Side-chain swaps in an antibody Fv against a Mucilaginibacter response regulator

The starting design was an antibody Fv set against loops and helices of a Mucilaginibacter response regulator, possibly a single domain of that protein. All structures and outcomes here were predicted by computer, and none was tested experimentally.

Target: MKRILLISTDATVQELLCANSSLLNAEVEVNECTQDLLQKIKQHKPDVLVIDFILNDENGGGLCHQVKSDPQLRDLPIVLLSEYTTIDRIATKFGCDAIVNKPTDVQHLAAAIINLLQPHHAH

Starting Fv: VH: QVQLQQPGAELVQPGTSVRLSCKASGYTFTDYFMHWVKQRPGQGLEWIGEIDPETGKANYNEKFKTKATLTVDKSSSTAYMQLSSLTSEDSAVYYCTRFNQPLFPIKYWGQGTLVTVSA VL: DIQMTQSPASLSASVGETVTITCRASGNIGIFLAWYQQKQGKSPQLLVYNAKKLADGVPSRFSGSESGTQYSLKINSLQPEDFGSYYCQHLFELPFTFGSGTKLELK

Here is the predicted structure of the unmutated complex.
């Protein structure tokens, strides 16, 4: 069973993912705190990371960059959630693998997650 | 530690051009946009523009679109701003800056280059 | 372009006083507002980001607040090192315009 780690204080996104975990065939773990995040990710060993851009104590794009800069986590797929379309011009600097714009629904968010959980082959 | 190193001063003639440099260290140069800010003596701050060091693509404040040209040299981790057709209005301190992230504010400032356009 | 109207342009105060500086955005910028302090002869330094969050090492006597398109920086119990210039900047969309600045001077 796949493991999803959600880093968000957004109750709507939390409910959306948790209520639809069977559709994703995944366990969903929610974390609202960014302290010691890299260590928590290494211990949790998720298959995909979903990070909200706006967090209480930190910018989620910066967290994405930190994760992708770590040699052990470089290949971890990341979905970045944002209510602000202005981040699109700079998304490549975060290193996230997908951006989902809020407000979102289960179809759009699940599609992004499922796509990242599949093997990545160019064709 | 992130550092943005700029020359302290440039004395230039009206009608000429000057190229200001900003050498970055302590981070991966191509991972972050470089921004430039103008401050005339005793006055406020003006955002000039930004450049993506990876692609060389720049975006400008319309006020500066014909005055400033932003470039980078990836091999030396150095950003450049050329100011053309200099007038006394261009006499100012020019900062290169790096945002922490795109919607995070400017966290790292160069020490600034004082450009003086003398008659 | 979104403009930032900053007031007052200058402010005289004594050590120990509480002062408030305001910026009004000409459009909706949400939380994407920063405050900077600039001491004479120095580069600006970040004080507040996301409208209300204190940057690392900034004393708790500084606070940011927002109401609609109005943003405020409050400095409780002024210290000698707080005198200088203050600027807001929005970070919502290009260009990232600054407020005109507030010079905070010792009375």
């Amino acid at each position: 069973m796949k493991r999803i780690l959600l880093i968000s204080t957004d109750a709507t996104v939390q409910e959306l993912l948790c209520a639809n975990s069977s559709l994703l065939n995944a366990e969903v773990e929610v974390n609202e705190c960014t302290q010691d995040l890299l260590q928590k990710i290494k211990q949790h060993k998720p298959d995909v990371l979903v990070i909200d851009f706006i967090l209480n104590d930190e910018n989620g794009g910066g967290l994405c960059h930190q994760v992708k800069s770590d040699p052990q986590l470089r290949d971890l797929p990341i979905v970045l959630l944002s209510e602000y379309t202005t981040i699109d011009r700079i998304a490549t600097k975060f290193g996230c693998d997908a951006i989902v714009n809020k407000p979102t629904d289960v179809q759009h968010l699940a599609a992004a997650i499922i796509n990242l959980l599949q093997p990545h082959h160019a064709h | 530690q992130v550092q943005l190193q700029q020359p302290g001063a440039e004395l230039v003639q009206p009608g000429t051009s000057v190229r200001l440099s900003c050498k970055a260290s302590g981070y991966t140069f191509t991972d972050y946009f470089m921004h430039w800010v103008k401050q005339r003596p005793g006055q406020g701050l003006e955002w000039i523009g930004e450049i993506d060091p990876e692609t060389g693509k720049a975006n400008y404040n319309e006020k500066f679109k014909t005055k400033a040209t932003l470039t980078v040299d990836k091999s030396s981790s150095t950003a450049y701003m050329q100011l053309s057709s200099l007038t006394s209005e261009d006499s100012a301190v020019y900062y290169c800056t790096r945002f922490n992230q795109p919607l995070f504010p400017i966290k790292y400032w160069g020490q600034g280059t004082l450009v003086t356009v003398s008659a | 372009d979104i403009q930032m109207t900053q007031s007052p342009a200058s402010l005289s105060a004594s050590v120990g006083e509480t002062v408030t500086i305001t910026c009004r955005a000409s459009g909706n910028i949400g939380i994407f507002l920063a405050w900077y302090q600039q001491k004479q002869g120095k580069s600006p330094q970040l004080l507040v980001y996301n409208a209300k969050k204190l940057a690392d090492g900034v004393p708790s006597r500084f606070s940011g607040s927002e109401s609609g398109t109005q943003y405020s920086l409050k400095i409780n119990s002024l210290q000698p090192e707080d005198f200088g210039s203050y600027y807001c900047q929005h970070l919502f969309e290009l260009p990232f315009t600054f407020g005109s600045g507030t010079k905070l001077e010792l009375k």

Numbering runs sequentially along each chain. Antibody residues are labelled heavy or light, and all others belong to the target.

Heavy Glu50 formed a salt bridge with Arg89, while heavy Asp52 and Glu54 paired with Lys93. CDR-H3 lay across Phe53, Glu58, Asn59, Tyr84, Ile87 and Phe94, and CDR-L1 rested on Ile54 and Tyr84. Each variant was built from and compared with the reference, the best design up to that point.

1. Heavy Asp52Ser, Glu54Met and Leu103Asn were together computed to be unfavorable, and no reliable pose emerged. They removed the acids facing Lys93 and put a polar group where leucine had touched Phe53, Tyr84 and Ile87. Either loss could have mattered.

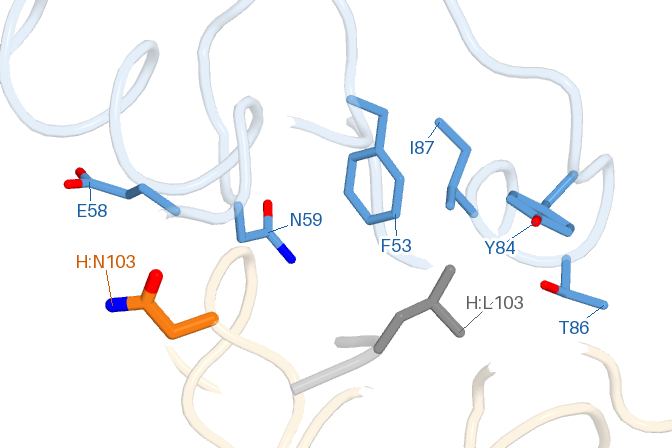
Heavy Leu103Asn on the earlier pose near Phe53, Tyr84 and Ile87, with the old side chain gray, the new one orange and target residues blue. In every panel, a dashed line is a polar contact in that particular model; the description keeps to bonds found in a majority of the models.

2. Combining heavy Asp52Asn, heavy Gln101Val and light Lys53Gly was also computed to be unfavorable, leaving the placement uncertain. The original residues had paired with Lys93, touched Asn59 and grazed Asn56, respectively. Both variants so far had neutralized heavy Asp52, but neither isolated its role.

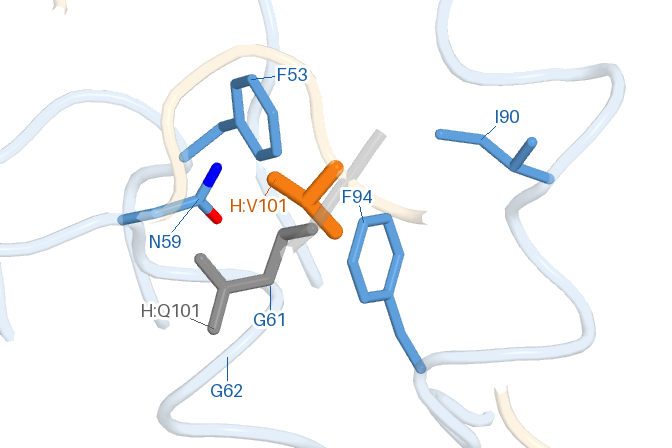
Heavy Gln101Val on the earlier pose near Asn59, Ile90 and Phe94.

3. Light Gly30Tyr was computed to be favorable and became the reference. Glycine had made no lasting contact, whereas the ring lay against Ile54, probably covering exposed hydrophobic surface. Nearby, light Ile31 gained contact with Glu58 and light Phe32 with Asn59, while heavy Pro102 reached His65.

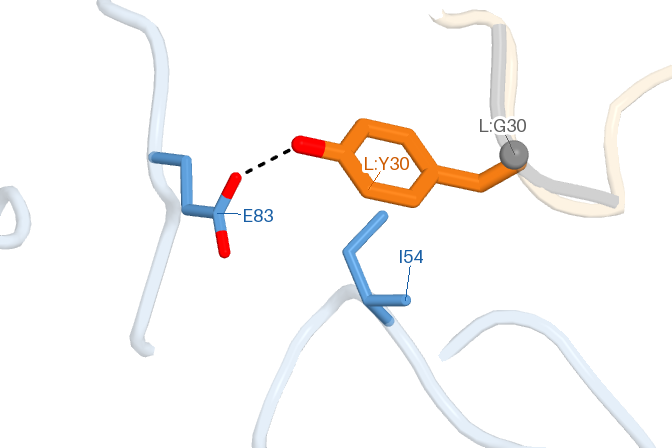
Light Gly30Tyr beside Ile54 and Glu83, with the old binder laid onto the new pose.

4. Heavy Pro102Tyr, computed to be favorable, was carried forward too. Proline had touched His65 and Lys93. In a shifted pose, tyrosine settled among Phe53, Ile87, Ile90 and Phe94, hydrogen bonding to Thr86 and, through its backbone, to Asn59. Filling this hydrophobic patch plausibly outweighed lost contacts, including a bond from light Asn50 to Glu58.

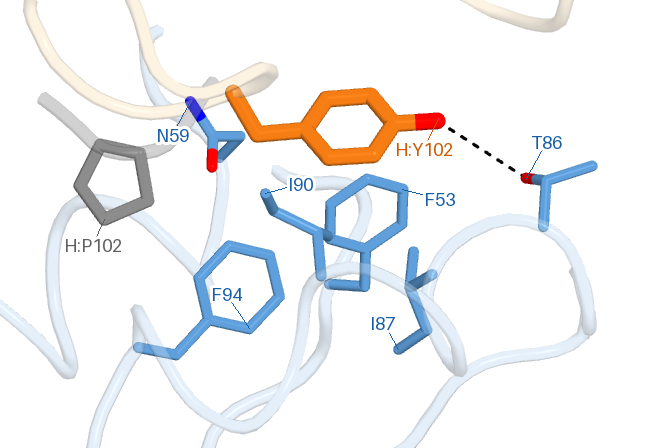
Heavy Pro102Tyr among Phe53, Ile87, Ile90 and Phe94, with the old binder laid onto the new pose.

5. For light Phe96Arg, the computed effect was strongly unfavorable, with no dependable pose. Phenylalanine had only brushed Arg89, so lost contact explains little. A positive charge beside that arginine, or disturbed packing between the antibody chains, may have been responsible.

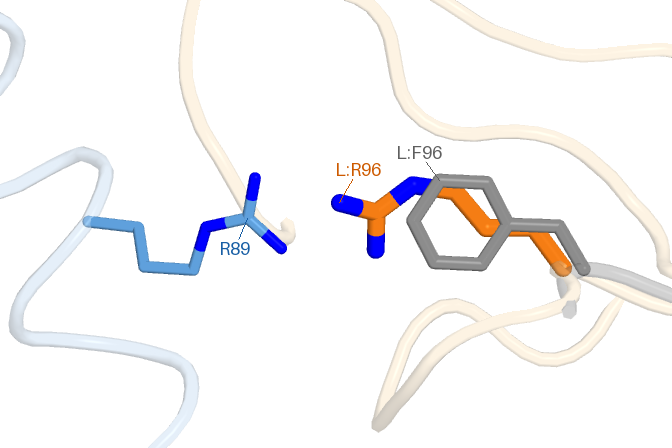
Light Phe96Arg near Arg89.

6. Light Ile31Tyr was computed to be favorable and joined the reference. Isoleucine had leaned on Glu58. Tyrosine stretched along Asn56 through Asn59 and hydrogen bonded to the backbone of Leu55, Glu58 and Asn59, suggesting that a ring with a polar tip suited this loop. Light Lys53 also gained a bond to the Asp57 backbone.

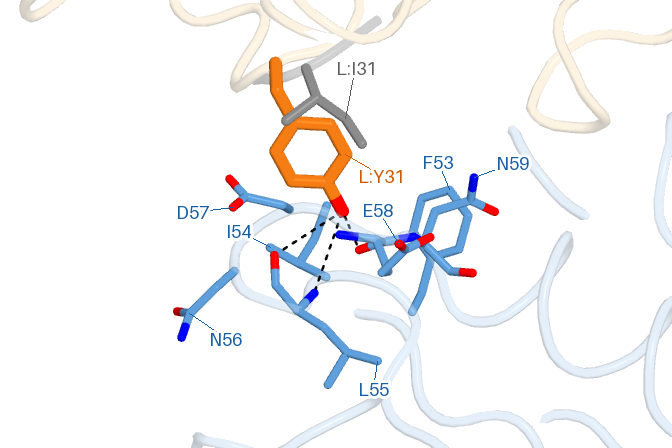
Light Ile31Tyr along the target loop from Phe53 to Asn59.

7. Heavy Leu103Glu came out as unfavorable in the computation. Leucine by then lay against His65, Lys93 and Phe94. Glutamate touched Gly62, His65 and Phe94 and hydrogen bonded to His65, but that bond probably could not repay the cost of partly burying a charge.

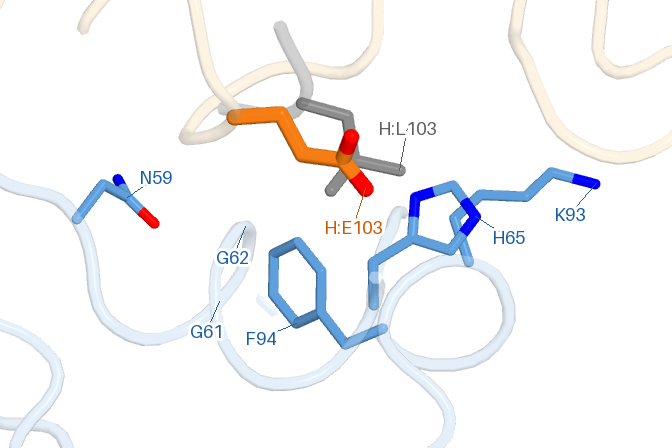
Heavy Leu103Glu near Gly62, His65, Lys93 and Phe94.

8. Light Tyr31Gly was computed to be unfavorable. The packing and hydrogen bonds along Leu55 to Asn59 disappeared, and glycine made no stable contact in their place, supporting the idea that the tyrosine side chain anchored this loop.

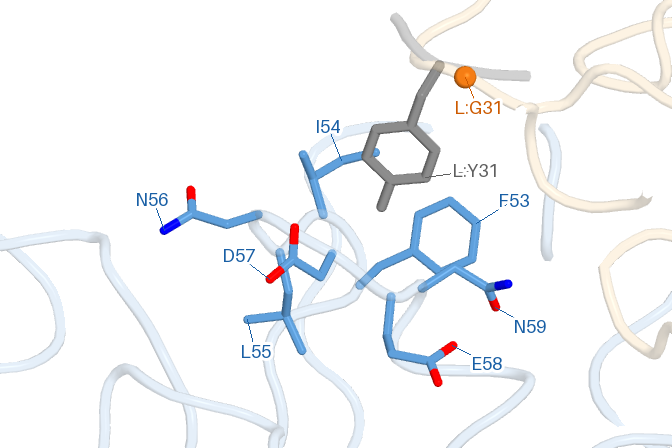
Light Tyr31Gly beside target residues Phe53 to Asn59.

9. With light Phe32Leu, the computed result was strongly unfavorable and the pose became uncertain. Phenylalanine had sat against Phe53, Ile54 and Asn59. Leucine is also hydrophobic, so the flat shape of a ring seemed to matter here.

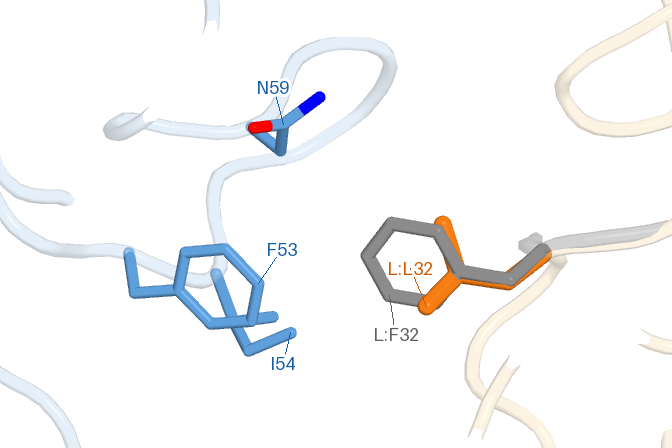
Light Phe32Leu on the earlier pose near Phe53, Ile54 and Asn59.

10. Heavy Gln101Asn with light Phe92Ser was computed to be strongly unfavorable. The shorter amide gave up glutamine's hydrogen bond to Arg89 and touched Lys93 instead, while serine kept phenylalanine's contact with Tyr84. Heavy Asn100 lost Ile90 and Lys93, and heavy Leu103 lost Lys93. The two swaps' effects could not be separated.

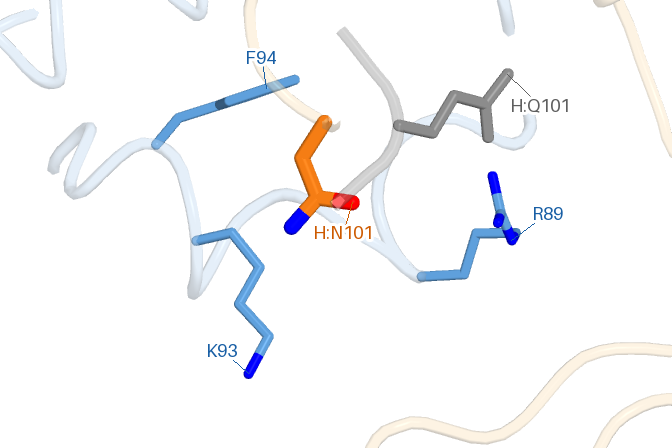
Heavy Gln101Asn near Arg89, Lys93 and Phe94.

11. Heavy Pro105Arg with light Phe92Ser was computed to be favorable, and both were kept. Neither residue at heavy 105 held a target contact, and serine again stayed against Tyr84. Heavy Glu50 gained packing on Arg89, heavy Gln101 on Lys93 and heavy Tyr102 on His65. Yet the bond from heavy Gln101 to Arg89 and the heavy Asn100 contacts vanished here too, so those losses alone could not explain the previous result. The benefit may have come indirectly, through loop shape.

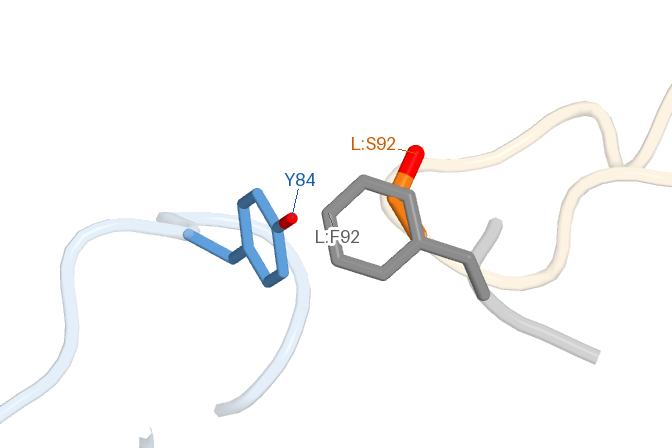
Light Phe92Ser beside Tyr84.

12. Heavy Glu50Arg plus light Glu93Ser proved strongly unfavorable as computed, yielding no trustworthy pose. The first swap replaced the salt bridge partner of Arg89 with a like charge. The second removed a glutamate that had touched Tyr84 and hydrogen bonded to the side chain and backbone of Thr86. Both could have contributed.

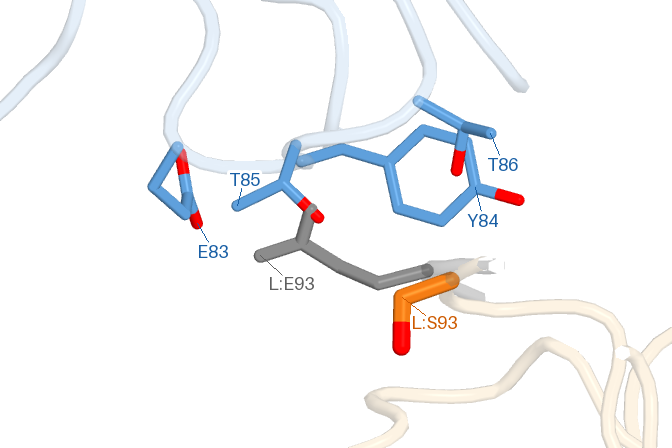
Light Glu93Ser near Tyr84, Thr85 and Thr86.

13. Heavy Thr30Ile was computed to be essentially neutral, and the reference stayed. Both residues bonded to Lys93 through their own backbone, which likely made the side chain unimportant.

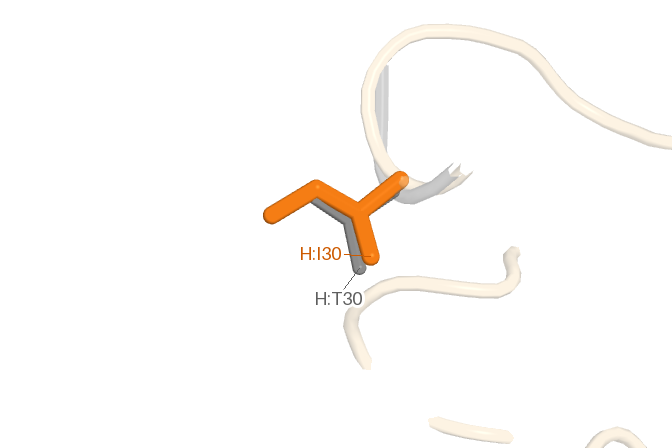
Heavy Thr30Ile, with no target residue close enough to draw.

14. Heavy Tyr102Glu, light Asn28Asp and light Glu93Tyr were jointly computed to be strongly unfavorable. Heavy Glu102 kept the backbone bond to Asn59, touched Gly62 and bonded to His65, but lost the ring's contacts with Lys93 and Phe94. Light Tyr93 still touched Tyr84 but lacked the Thr86 bonds, and light Asp28 lost a marginal Tyr84 contact. No single swap could be blamed.

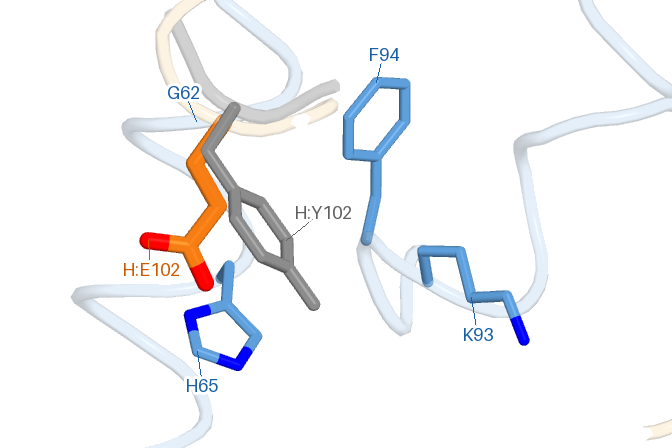
Heavy Tyr102Glu near Gly62, His65, Lys93 and Phe94.

15. Light Lys53Arg made no real computed difference and was not kept. Arginine preserved the bond to the Asp57 backbone and added a salt bridge with that residue. Charge pairs exposed to water often contribute little, which may have applied here.

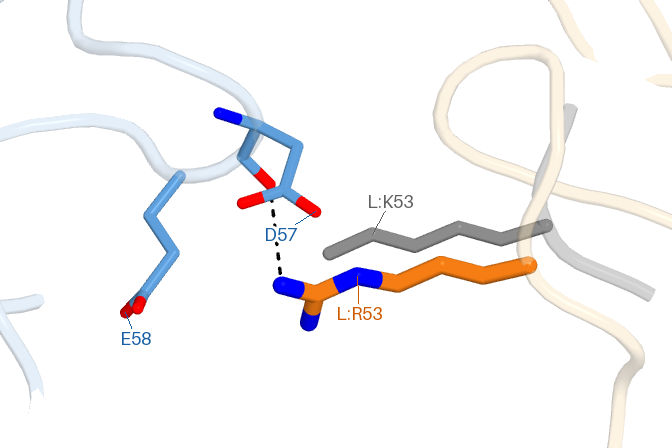
Light Lys53Arg near Asp57 and Glu58.

16. On its own, heavy Glu50Gly was computed to be unfavorable. It removed the packing and salt bridge with Arg89, and light Glu93 lost a bond to Thr86. New contacts from heavy Asn59 to Arg89, and from heavy Phe104 to target Asn59 and Phe94, apparently could not replace the acid.

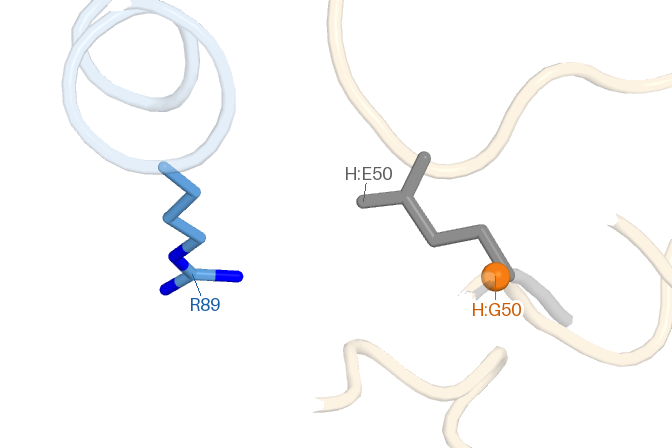
Heavy Glu50Gly beside Arg89.

17. Heavy Phe33Leu, heavy Tyr102Phe and light Phe32His were computed to be favorable as a set, and all were kept. Heavy Leu33 retained Ile90 but let go of Arg89 and Lys93. Heavy Phe102 stayed on His65, Lys93 and Phe94 and added Gly62, while the backbone bond to Asn59 passed to heavy Leu103. Light His32 lost Ile54 but still packed on Phe53 and Tyr84 and hydrogen bonded to Asn59 and Tyr84. Unlike leucine, histidine preserved a ring there, though credit could not be divided among the swaps.

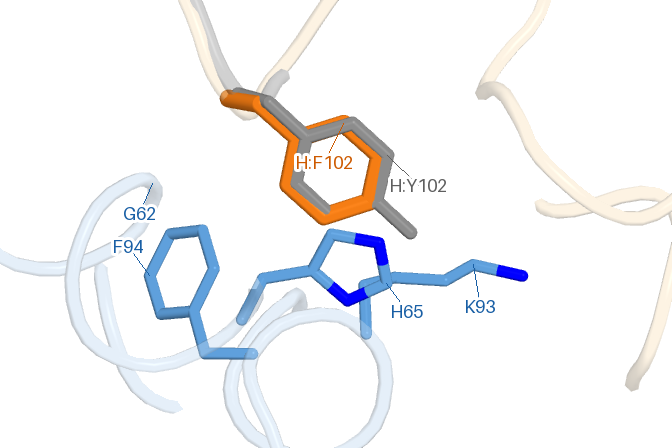
Heavy Tyr102Phe near Gly62, His65, Lys93 and Phe94.

That last variant was the best overall, computed to be far more favorable than the start and with a confidently predicted interface. It carried heavy Phe33Leu, Pro102Phe and Pro105Arg, and light Gly30Tyr, Ile31Tyr, Phe32His and Phe92Ser.

Final Fv: VH: QVQLQQPGAELVQPGTSVRLSCKASGYTFTDYLMHWVKQRPGQGLEWIGEIDPETGKANYNEKFKTKATLTVDKSSSTAYMQLSSLTSEDSAVYYCTRFNQFLFRIKYWGQGTLVTVSA VL: DIQMTQSPASLSASVGETVTITCRASGNIYYHLAWYQQKQGKSPQLLVYNAKKLADGVPSRFSGSESGTQYSLKINSLQPEDFGSYYCQHLSELPFTFGSGTKLELK

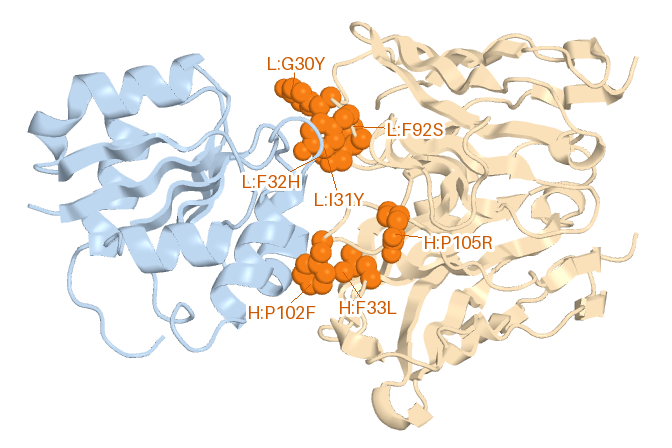
The whole final complex, with the target pale blue, the binder pale orange and side chains changed from the start as orange spheres.

For this target, the predictions favored rings along CDR-L1: tyrosine at light 30 over Ile54, tyrosine at light 31 bonding to the loop backbone around Leu55 and Glu58, and phenylalanine or histidine at light 32 beside Phe53. In CDR-H3, they favored an aromatic at heavy 102 against His65 and Phe94 and leucine over glutamate at heavy 103, with heavy Phe104 finally covering Phe53, Ile87 and Ile90.

They also favored an acid at heavy 50 facing Arg89. The acids at heavy 52 and 54 by Lys93 and light 93 by Thr86 looked worth keeping, although they were only ever changed alongside other residues. The predictions argued against stripping the CDR-L1 rings, placing acids in the CDR-H3 tip near Phe94, or bringing positive charge toward Arg89.